Mutational analysis of a nanobody designed against a plasmid stabilization protein

Target, plasmid stabilization protein: MNVHWTHNAIEHLANIYEYITLNSPTYARQMVDRLTRRSAQIADQPLSGRRVPEYPAEDVRELIENPYRIIYRIKKDRIDVLAVIHGARLMPDAFEKNGG

Starting nanobody, numbered sequentially rather than by an antibody scheme: EVQLQASGGGLVQPGGSLRLSCAASGIDFRLLFMSWYRQAPGKQREVVATIFRSGRTKYQDSVEGRFTISRDMAKNTVYLQMNSLKPEDTAVYFCNAVVVTYGLSEYWGQGTQVTVSS

A model of the two together, with the target as the first chain:
């Protein structure tokens, strides 16, 4: 099943890289690598992620790569990675047509 | 397809100045995290200065106040203005670009020699 990284999720990765690389470019590269390698797990086992507490009745799931949550939506013929957020951050209200 | 072309190295006396340039092609320049690294003989390559996608800059302590990283978005070029050069700044300087998409891609330019001789 194909995994597509939304613009929002790519921006989250870039911001994570920028934040970590202030102190350690090596760790920044390692963290981005870990987060993106989770795409293979999502592609292989889309249902292996747990339902997010914020959207319990939707087709939105998460995988944990501490300290980050990788938020994805399962569609008919693809999976969209919607966000990569720090576990302490508040979830947005919705991922559907709320802002574009 | 992404190419980084560095230039501007040379021989300079202590206290002198040089300006390095690194032209990027093959990618949207706005997506790049760009850095200058240097490698002195017998030492590991080290980051000297970084300009982030936001325009924010960061410097190695030993060069802060003497070196300035900047960019020209119209020319897709990053610069390193090196002032008050010291013999310890002698190294091969490399430009580096990082792109974060659904992974991390890293690109290196060829080295340009900077020699500060007393």
């Amino acid at each position: 099943m194909n995994v597509h990284w939304t613009h929002n999720a790519i921006e989250h990765l870039a911001n994570i890289y920028e934040y970590i690389t202030l102190n350690s470019p090596t760790y920044a590269r390692q963290m981005v690598d870990r987060l993106t390698r989770r795409s293979a797990q999502i592609a292989d086992q889309p249902l292996s992620g747990r339902r997010v507490p914020e959207y319990p009745a939707e087709d939105v799931r998460e995988l944990i790569e501490n300290p980050y949550r990788i938020i994805y939506r399962i569609k008919k013929d693809r999976i969209d990675v919607l966000a990569v957020i720090h576990g302490a951050r508040l979830m947005p209200d919705a991922f559907e047509k709320n802002g574009g | 397809e992404v190419q980084l072309q560095a230039s501007g190295g040379g021989l300079v006396q202590p206290g002198g100045s040089l300006r390095l340039s690194c032209a990027a092609s093959g990618i949207d320049f706005r997506l790049l995290f760009m850095s200058w690294y240097r490698q002195a003989p017998g030492k590991q390559r080290e980051v000297v200065a970084t300009i982030f996608r936001s325009g924010r800059t960061k410097y190695q302590d030993s060069v802060e106040g003497r070196f300035t990283i900047s960019r020209d978005m119209a020319k897709n070029t990053v610069y390193l203005q090196m002032n008050s050069l010291k013999p310890e700044d002698t190294a091969v300087y490399f430009c580096n670009a990082v792109v974060v998409t659904y992974g991390l891609s890293e690109y290196w330019g060829q080295g340009t020699q900077v020699t500060v001789s007393s």

All structures and outcomes here are computed predictions, and none has been tested by experiment.

1. The first design carries p.Val100Gln/p.Leu104Gln in the nanobody's CDR3. Val100 rests against the target's helical residues Leu13, Ala14 and Tyr17, and Leu104 against target Tyr17, Arg29 and Val32. The design is predicted to bind far more weakly, and the starting sequence remains the working design. No reliable complex emerges, probably because polar amides are costly to bury against this largely nonpolar patch.

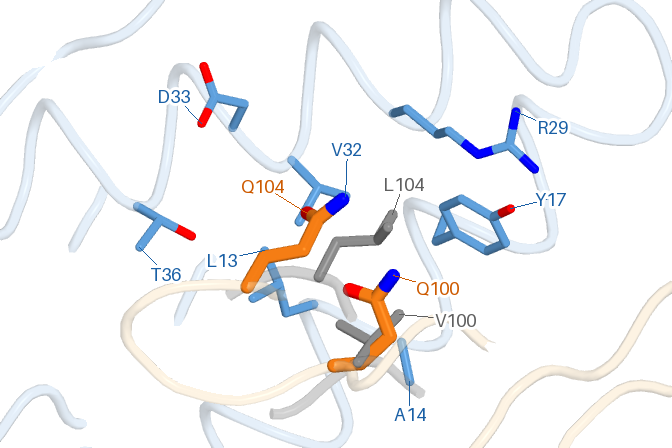
The p.Val100Gln/p.Leu104Gln sites near target Leu13, Tyr17, Arg29 and Val32, with old side chains gray, new ones orange and target residues blue. These views use one predicted model apiece and draw its polar contacts as dashes; the text follows the consensus of the predictions, so the two can differ.

2. The mutations p.Val98Ile/p.Val100Asn/p.Tyr102Trp/p.Glu106Trp span CDR3. Besides Val100, they replace Val98, which touches target Tyr17; Tyr102, which meets Trp5 on a target strand; and Glu106, which forms a salt bridge with target Arg29. The prediction puts this design far behind. Its placement is uncertain, and although a polar residue at 100 is again suspect, the lost charge pair or added bulk could also be responsible.

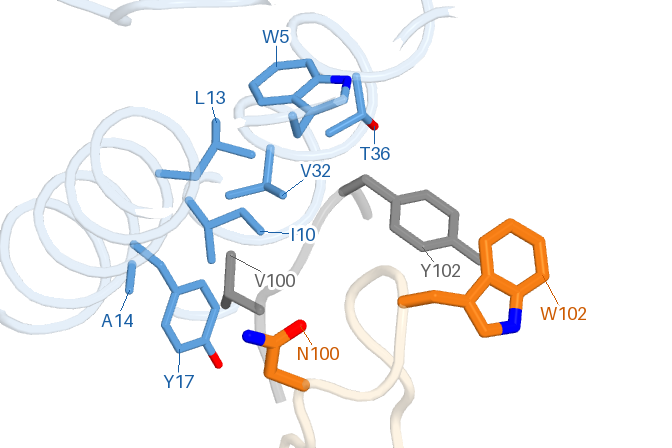
The p.Val100Asn/p.Tyr102Trp mutations, overlaid on the earlier pose, near target Trp5, Leu13 and Tyr17.

3. In CDR2, p.Arg53Lys/p.Lys58Arg exchanges basic residues. Arg53 pairs with target Glu11, while Lys58 lies against target Leu22 and hydrogen-bonds to its backbone. The exchange is predicted to be neutral and is not adopted. Arg58 reproduces the lysine's contacts, whereas Lys53 only grazes target Glu11, Ala14 and Glu18. Keeping a positive charge near these glutamates may suffice without the salt bridge.

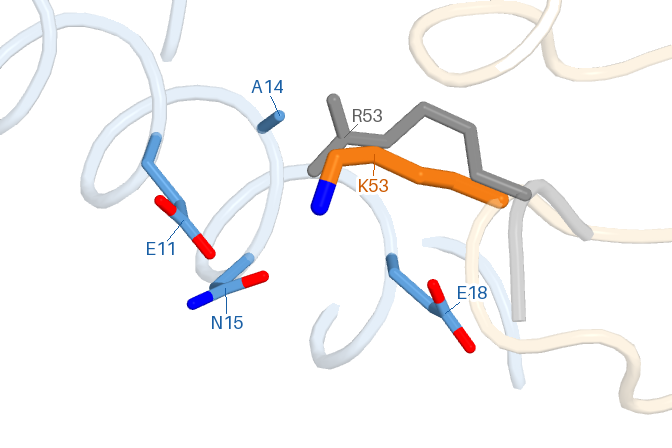
The p.Arg53Lys site with target Glu11, Ala14, Asn15 and Glu18.

4. With p.Lys58Phe/p.Val100Glu, the design alters the hydrogen-bond donor to target Leu22 and the valine beside target Leu13, Ala14 and Tyr17. Much weaker binding is predicted. The model finds no dependable arrangement, plausibly because the phenylalanine side chain cannot donate that bond and glutamate brings charge into a nonpolar site.

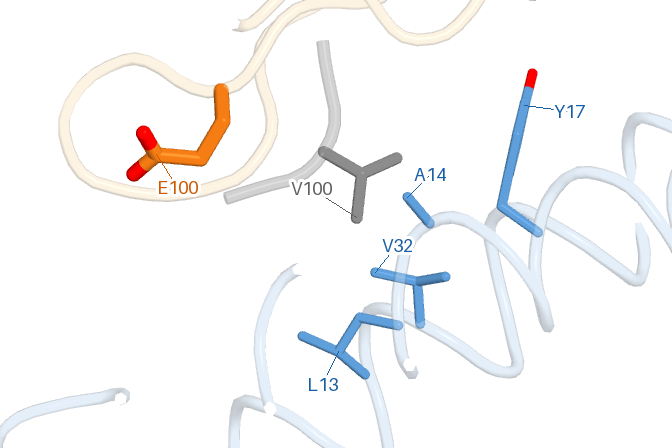
The p.Val100Glu mutation, overlaid on the earlier pose, among target Leu13, Ala14, Tyr17 and Val32.

5. The pair p.Val100Ser/p.Gly103Leu changes the same valine and a CDR3 glycine that just reaches target Val32 and Thr36. It is predicted to be strongly deleterious, with no well-defined complex. Serine offers little nonpolar surface, and leucine may crowd the space beside the glycine or restrict the loop.

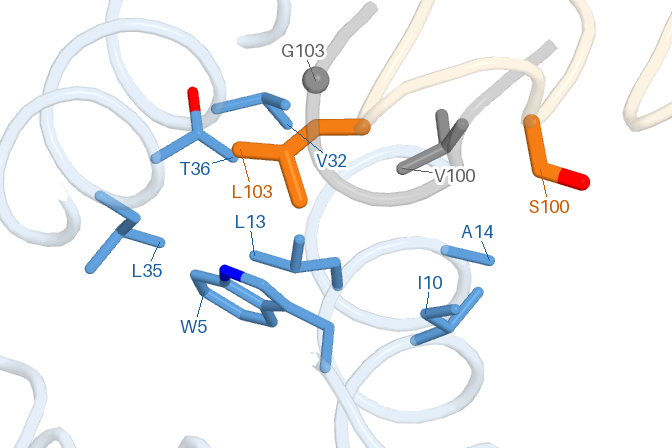
The p.Val100Ser/p.Gly103Leu mutations, overlaid on the earlier pose, near target Leu13, Val32 and Thr36.

6. In p.Thr57Ile/p.Leu104Tyr, a CDR2 threonine without persistent target contact changes along with the leucine beside target Tyr17, Arg29 and Val32. This design comes out ahead in the prediction and becomes the working design. Tyr104 lies against target Tyr17 and Arg29, binder Thr101 now reaches target Ile10, and Ile57 makes no lasting contact. An aromatic ring may suit the neighboring ring and arginine, though an indirect contribution from Ile57 is possible.

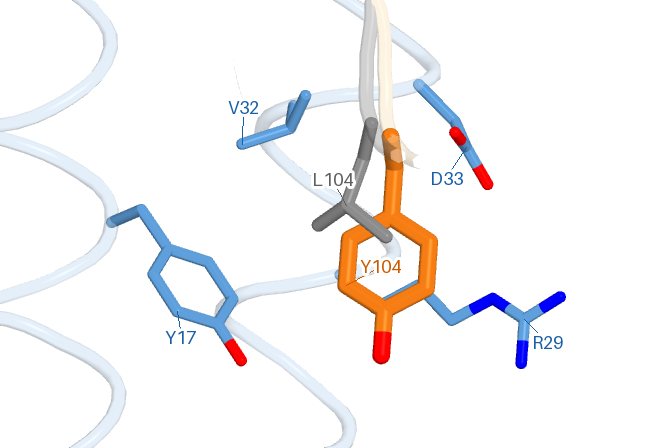
The p.Leu104Tyr site with target Tyr17, Arg29, Val32 and Asp33.

7. The mutations p.Phe52Lys/p.Tyr104Pro replace two rings, CDR2 Phe52 against target Glu18, Thr21 and Leu22, and Tyr104 against target Tyr17 and Arg29. The design is predicted to bind much more weakly and cannot be placed reliably. Lysine is probably a poor cover for target Leu22, and proline may distort CDR3.

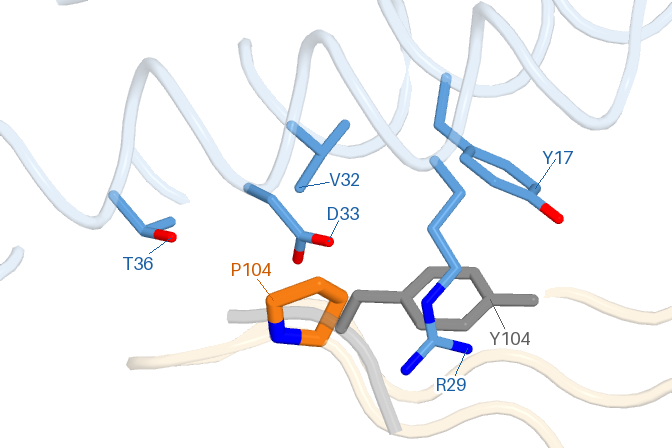
The p.Tyr104Pro site near target Tyr17, Arg29 and Val32.

8. Both basic residues are replaced in p.Arg53Leu/p.Lys58Gly. Arg53 contacts target Glu11 and Ala14, and Lys58 bonds to the backbone of target Leu22. The design falls far behind in the prediction, without a trustworthy binding geometry. Compared with the tolerated exchange in design 3, this suggests that positive charge or hydrogen bonding matters at one or both positions.

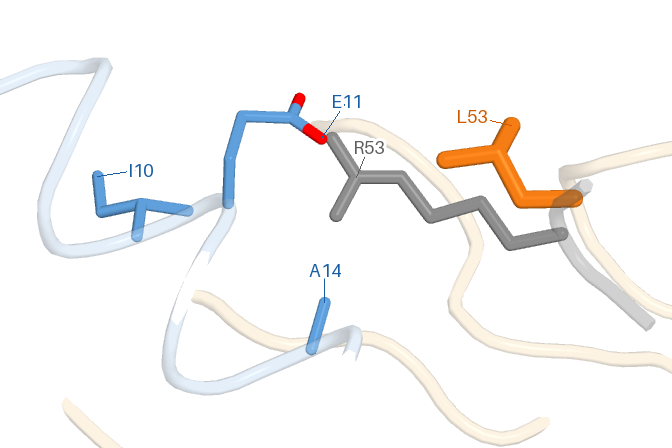
The p.Arg53Leu mutation, overlaid on the earlier pose, beside target Ile10, Glu11 and Ala14.

9. Also in CDR2, p.Ser54Asn/p.Arg56Val changes a serine hydrogen-bonded to target Glu18 and an arginine lying along target Leu22. Weaker binding is predicted. Neither new residue holds a contact, while binder Arg53 leaves target Ala14 and engages Asn15 and Glu18. Those new polar interactions apparently do not compensate, and valine may be too short to reach Leu22.

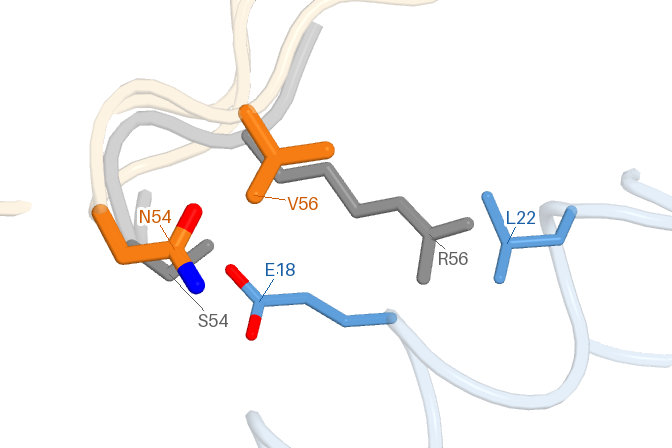
The p.Ser54Asn/p.Arg56Val sites with target Glu18 and Leu22.

10. The mutations p.Arg56Lys/p.Lys58Gly affect the residues that meet the side chain and backbone of target Leu22. They are predicted to be strongly deleterious. Gly58 scarcely reaches Leu22, Lys56 only brushes target Glu18, and the binder's Arg53 and Thr101 lose target Ala14 and Ile10, respectively. Glycine at 58, shared with design 8, is the likelier cause because it removes the donor side chain altogether.

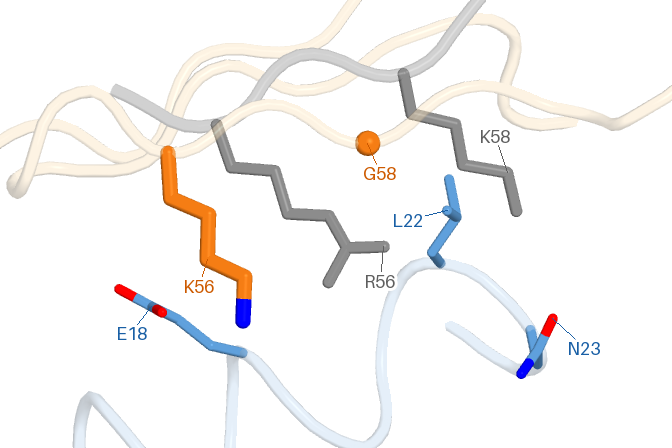
The p.Arg56Lys/p.Lys58Gly sites near target Glu18, Leu22 and Asn23.

11. The combination p.Phe52Trp/p.Arg56Leu/p.Thr101Ala/p.Tyr104Trp alters two CDR2 residues around target Leu22, the threonine at target Ile10 and the tyrosine at target Tyr17 and Arg29. It comes out behind in the prediction. Trp52 and Leu56 preserve the earlier contacts, but Ala101 only skims target Ile10 and Leu13. Trp104 keeps target Arg29, meets Val32 and hydrogen-bonds to Asp33, yet leaves Tyr17. The lost CDR3 packing may outweigh the new bond.

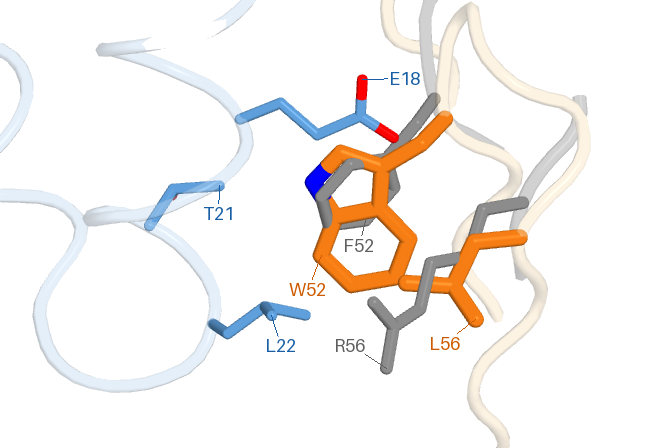
The p.Phe52Trp/p.Arg56Leu sites with target Glu18, Thr21 and Leu22.

12. In p.Lys58Glu/p.Glu106Asp, the donor to target Leu22 reverses charge and the partner of target Arg29 is shortened. The design is predicted to bind more weakly. Glu58 still touches Leu22 but loses the backbone bond, and Asp106 no longer holds Arg29, presumably for lack of reach. A new hydrogen bond from binder Arg53 to target Asn15 seems insufficient to offset these losses.

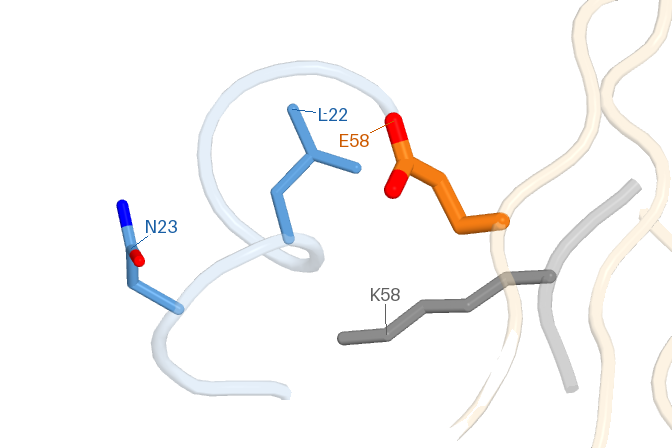
The p.Lys58Glu site beside target Leu22 and Asn23.

13. The set p.Ser54His/p.Arg56Lys/p.Val98Asp/p.Tyr104Trp changes the residues contacting target Glu18 (Ser54), Leu22 (Arg56), Tyr17 (Val98 and Tyr104) and Arg29 (Tyr104). The prediction places it far behind. Asp98 bonds to target Tyr17 and pairs with Arg29, Trp104 again trades Tyr17 for Val32 and Asp33, and Lys56 retains Leu22. His54 makes only glancing contact with target Glu18, and binder Arg53 gains Asn15, but packing against target Ile10 and Ala14 by Thr101 and Arg53 is lost, as is that of Val100 against Val32. The added polar bonds may not repay the looser fit and the cost of desolvating aspartate.

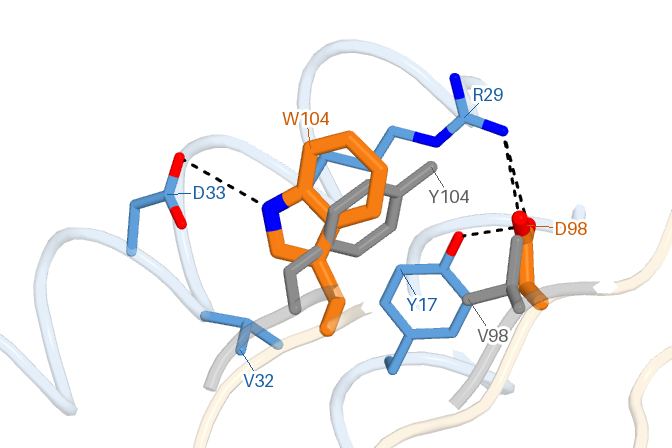
The p.Val98Asp/p.Tyr104Trp sites with target Tyr17, Arg29, Val32 and Asp33.

14. The mutations p.Phe52Leu/p.Arg56Lys/p.Tyr104Leu/p.Ser105Glu alter the CDR2 pair around target Leu22, the tyrosine at target Tyr17 and Arg29, and a CDR3 serine with no regular target contact. Together they are predicted to be neutral, so the working design stands. Leu52 keeps target Glu18 and Leu22, Lys56 keeps Leu22, Leu104 covers Tyr17, Arg29 and Val32, and Glu105 remains unengaged. The main packing appears to survive, although binder Arg53, Val100 and Thr101 each give up some contact.

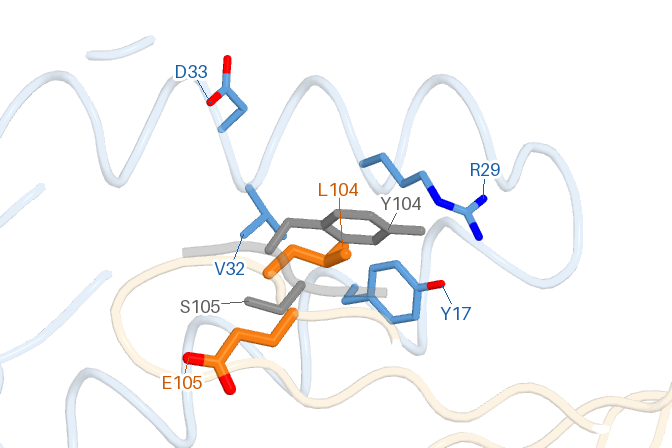
The p.Tyr104Leu/p.Ser105Glu sites near target Tyr17, Arg29 and Val32.

15. The combination p.Phe33Ile/p.Ser54His/p.Gly103Lys/p.Tyr104Asp involves all three loops. CDR1 Phe33 lies against target Ala14, Tyr17 and Glu18, Ser54 bonds to Glu18, Gly103 skirts Leu13, Val32 and Thr36, and Tyr104 covers Tyr17 and Arg29. Far weaker binding is predicted. Ile33 retains target Tyr17 and Glu18, and binder Arg53 gains bonds to Asn15 and Glu18, but His54, Lys103 and Asp104 keep no contacts, and Thr101 leaves target Ile10. Charges at 103 and 104 probably disengage this part of CDR3.

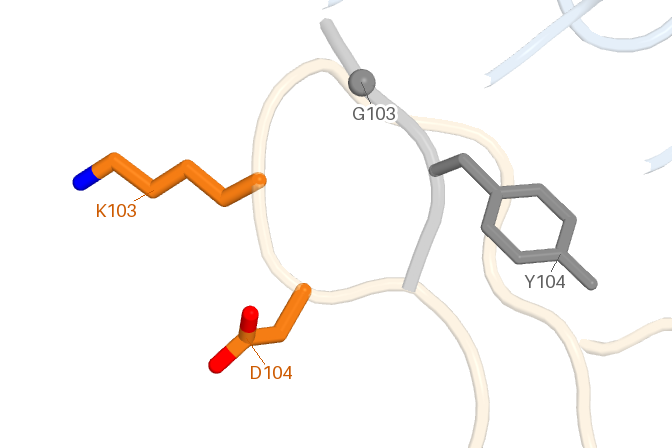
The p.Gly103Lys/p.Tyr104Asp sites, with the old binder overlaid on the new pose and no target residue near enough to draw.

16. In p.Phe33Ile/p.Phe52Leu, aliphatic side chains replace the rings against target Ala14, Tyr17 and Glu18 and against Glu18, Thr21 and Leu22. This design is predicted to bind more tightly and becomes the working design. Ile33 keeps target Tyr17 and Glu18, and Leu52 keeps Glu18 and Leu22. Binder Arg53 leaves target Ala14 to bond with Asn15 and Glu18, while Ser54 releases Glu18 and Val100 releases Val32. Smaller neighbors may let the arginine settle against the helix, but similar bonds appeared in designs 9 and 15, so they alone do not explain the gain.

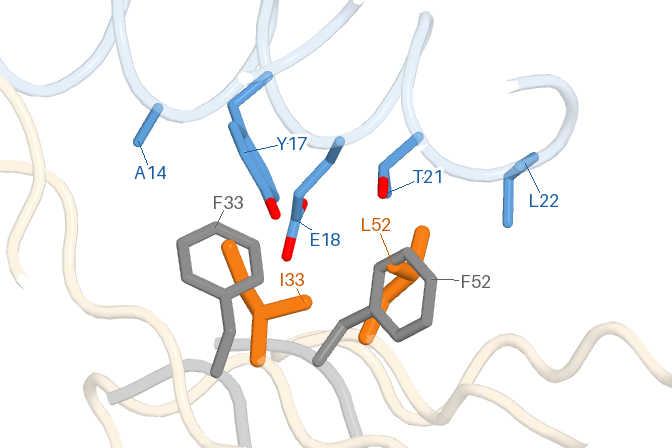
The p.Phe33Ile/p.Phe52Leu sites with target Ala14, Tyr17, Glu18, Thr21 and Leu22.

17. The set p.Arg53Ile/p.Lys58Gln/p.Tyr102Arg/p.Glu106Asp changes the residues that engage target Glu11, Asn15 and Glu18 (Arg53), Leu22 (Lys58), Trp5 (Tyr102) and Arg29 (Glu106). It is predicted to be strongly deleterious, and no credible complex forms in the model. Isoleucine cannot reproduce the arginine's polar network, though all four mutations may contribute.

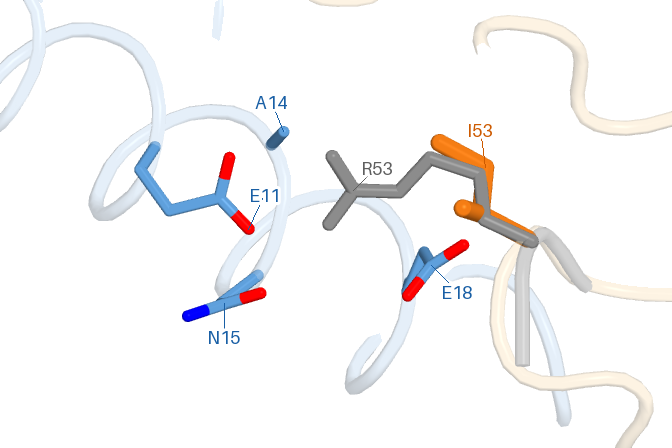
The p.Arg53Ile mutation, overlaid on the earlier pose, near target Glu11, Asn15 and Glu18.

18. The mutations p.Ile33Leu/p.Leu52His/p.Lys58Gln/p.Val100Leu affect Ile33 at target Tyr17 and Glu18, Leu52 at Glu18 and Leu22, Lys58 at Leu22, and Val100 at Leu13, Ala14 and Tyr17. The design comes out far behind in the prediction, with its position unresolved. Leucine is nonpolar but branches farther from the backbone than valine or isoleucine, so shape may matter at 33 and 100. His52 and Gln58 are equally possible causes.

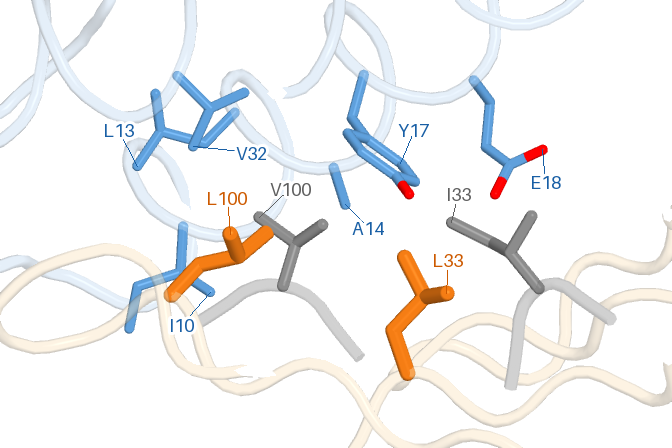
The p.Ile33Leu/p.Val100Leu sites near target Leu13, Ala14, Tyr17 and Glu18.

19. In p.Arg56Lys/p.Val99Phe/p.Val100Ile/p.Tyr102Glu, Arg56 initially touches target Leu22, CDR3 Val99 has no persistent partner, Val100 meets target Leu13, Ala14 and Tyr17, and Tyr102 meets target Trp5. Tighter binding is predicted, and this becomes the working design. Ile100 extends the valine's contacts to target Val32, and Glu102 adds a hydrogen bond to the Trp5 backbone while still touching that residue. Lys56 retains Leu22, Phe99 stays unengaged, and binder Tyr104 shifts from target Val32 toward Tyr17. Isoleucine may fill the site better while keeping valine's branching, but its contribution cannot be separated from the others.

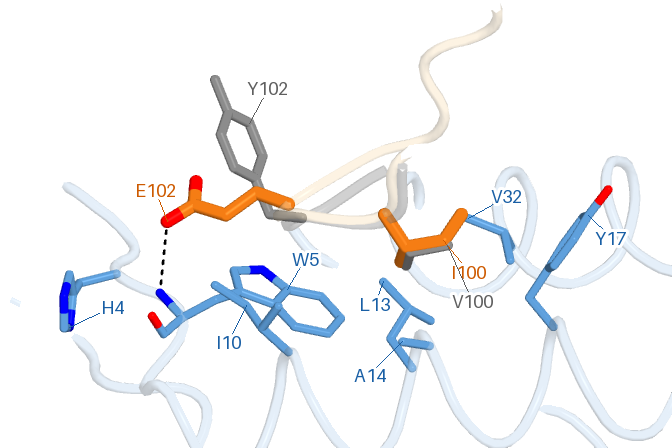
The p.Val100Ile/p.Tyr102Glu sites with target Trp5, Leu13, Ala14, Tyr17 and Val32.

Design 19 is the best overall. It carries p.Phe33Ile/p.Phe52Leu/p.Arg56Lys/p.Thr57Ile/p.Val99Phe/p.Val100Ile/p.Tyr102Glu/p.Leu104Tyr, has a confidently modelled interface and comes out far ahead of the starting nanobody in the prediction.

Its sequence is: EVQLQASGGGLVQPGGSLRLSCAASGIDFRLLIMSWYRQAPGKQREVVATILRSGKIKYQDSVEGRFTISRDMAKNTVYLQMNSLKPEDTAVYFCNAVFITEGYSEYWGQGTQVTVSS

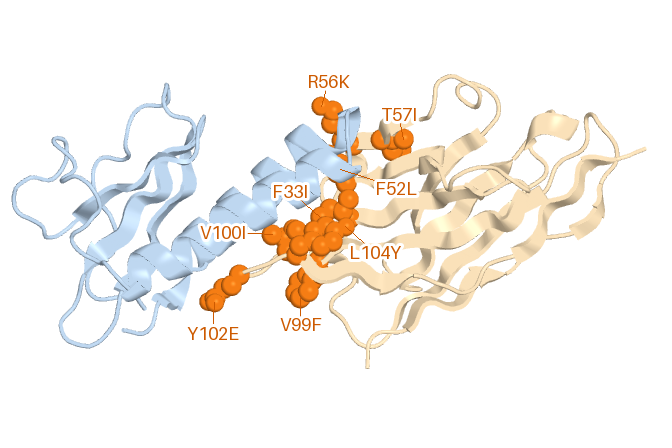
The whole final complex, with the target pale blue, the binder pale orange and side chains that differ from the start shown as orange spheres.

The predictions favor close nonpolar packing around target Tyr17, although every design combines mutations and individual preferences remain inferences. Binder position 100 suits a β-branched hydrophobic residue, valine or isoleucine, against target Leu13, Ala14 and Tyr17. Val98 and a tyrosine or leucine at 104 complete this patch, while Ile33 and Leu52 together cover the helix from target Tyr17 to Leu22.

Around that center, the predictions favor polar groups with the right charge and reach. These are a basic residue at binder position 53 for target Glu11 and Glu18, lysine or arginine at 58 for the Leu22 backbone, and glutamate at 106 for Arg29. Lysine or arginine at 56 lies along target Leu22, and glutamate at 102 can bond to the Trp5 backbone.

The predictions disfavor designs with a polar residue or leucine at binder position 100, a loss of positive charge at 53 or 58, a large replacement for Gly103, or glutamine, aspartate, proline or tryptophan at 104. Extra hydrogen bonds bring no predicted benefit in designs that also give up the central packing.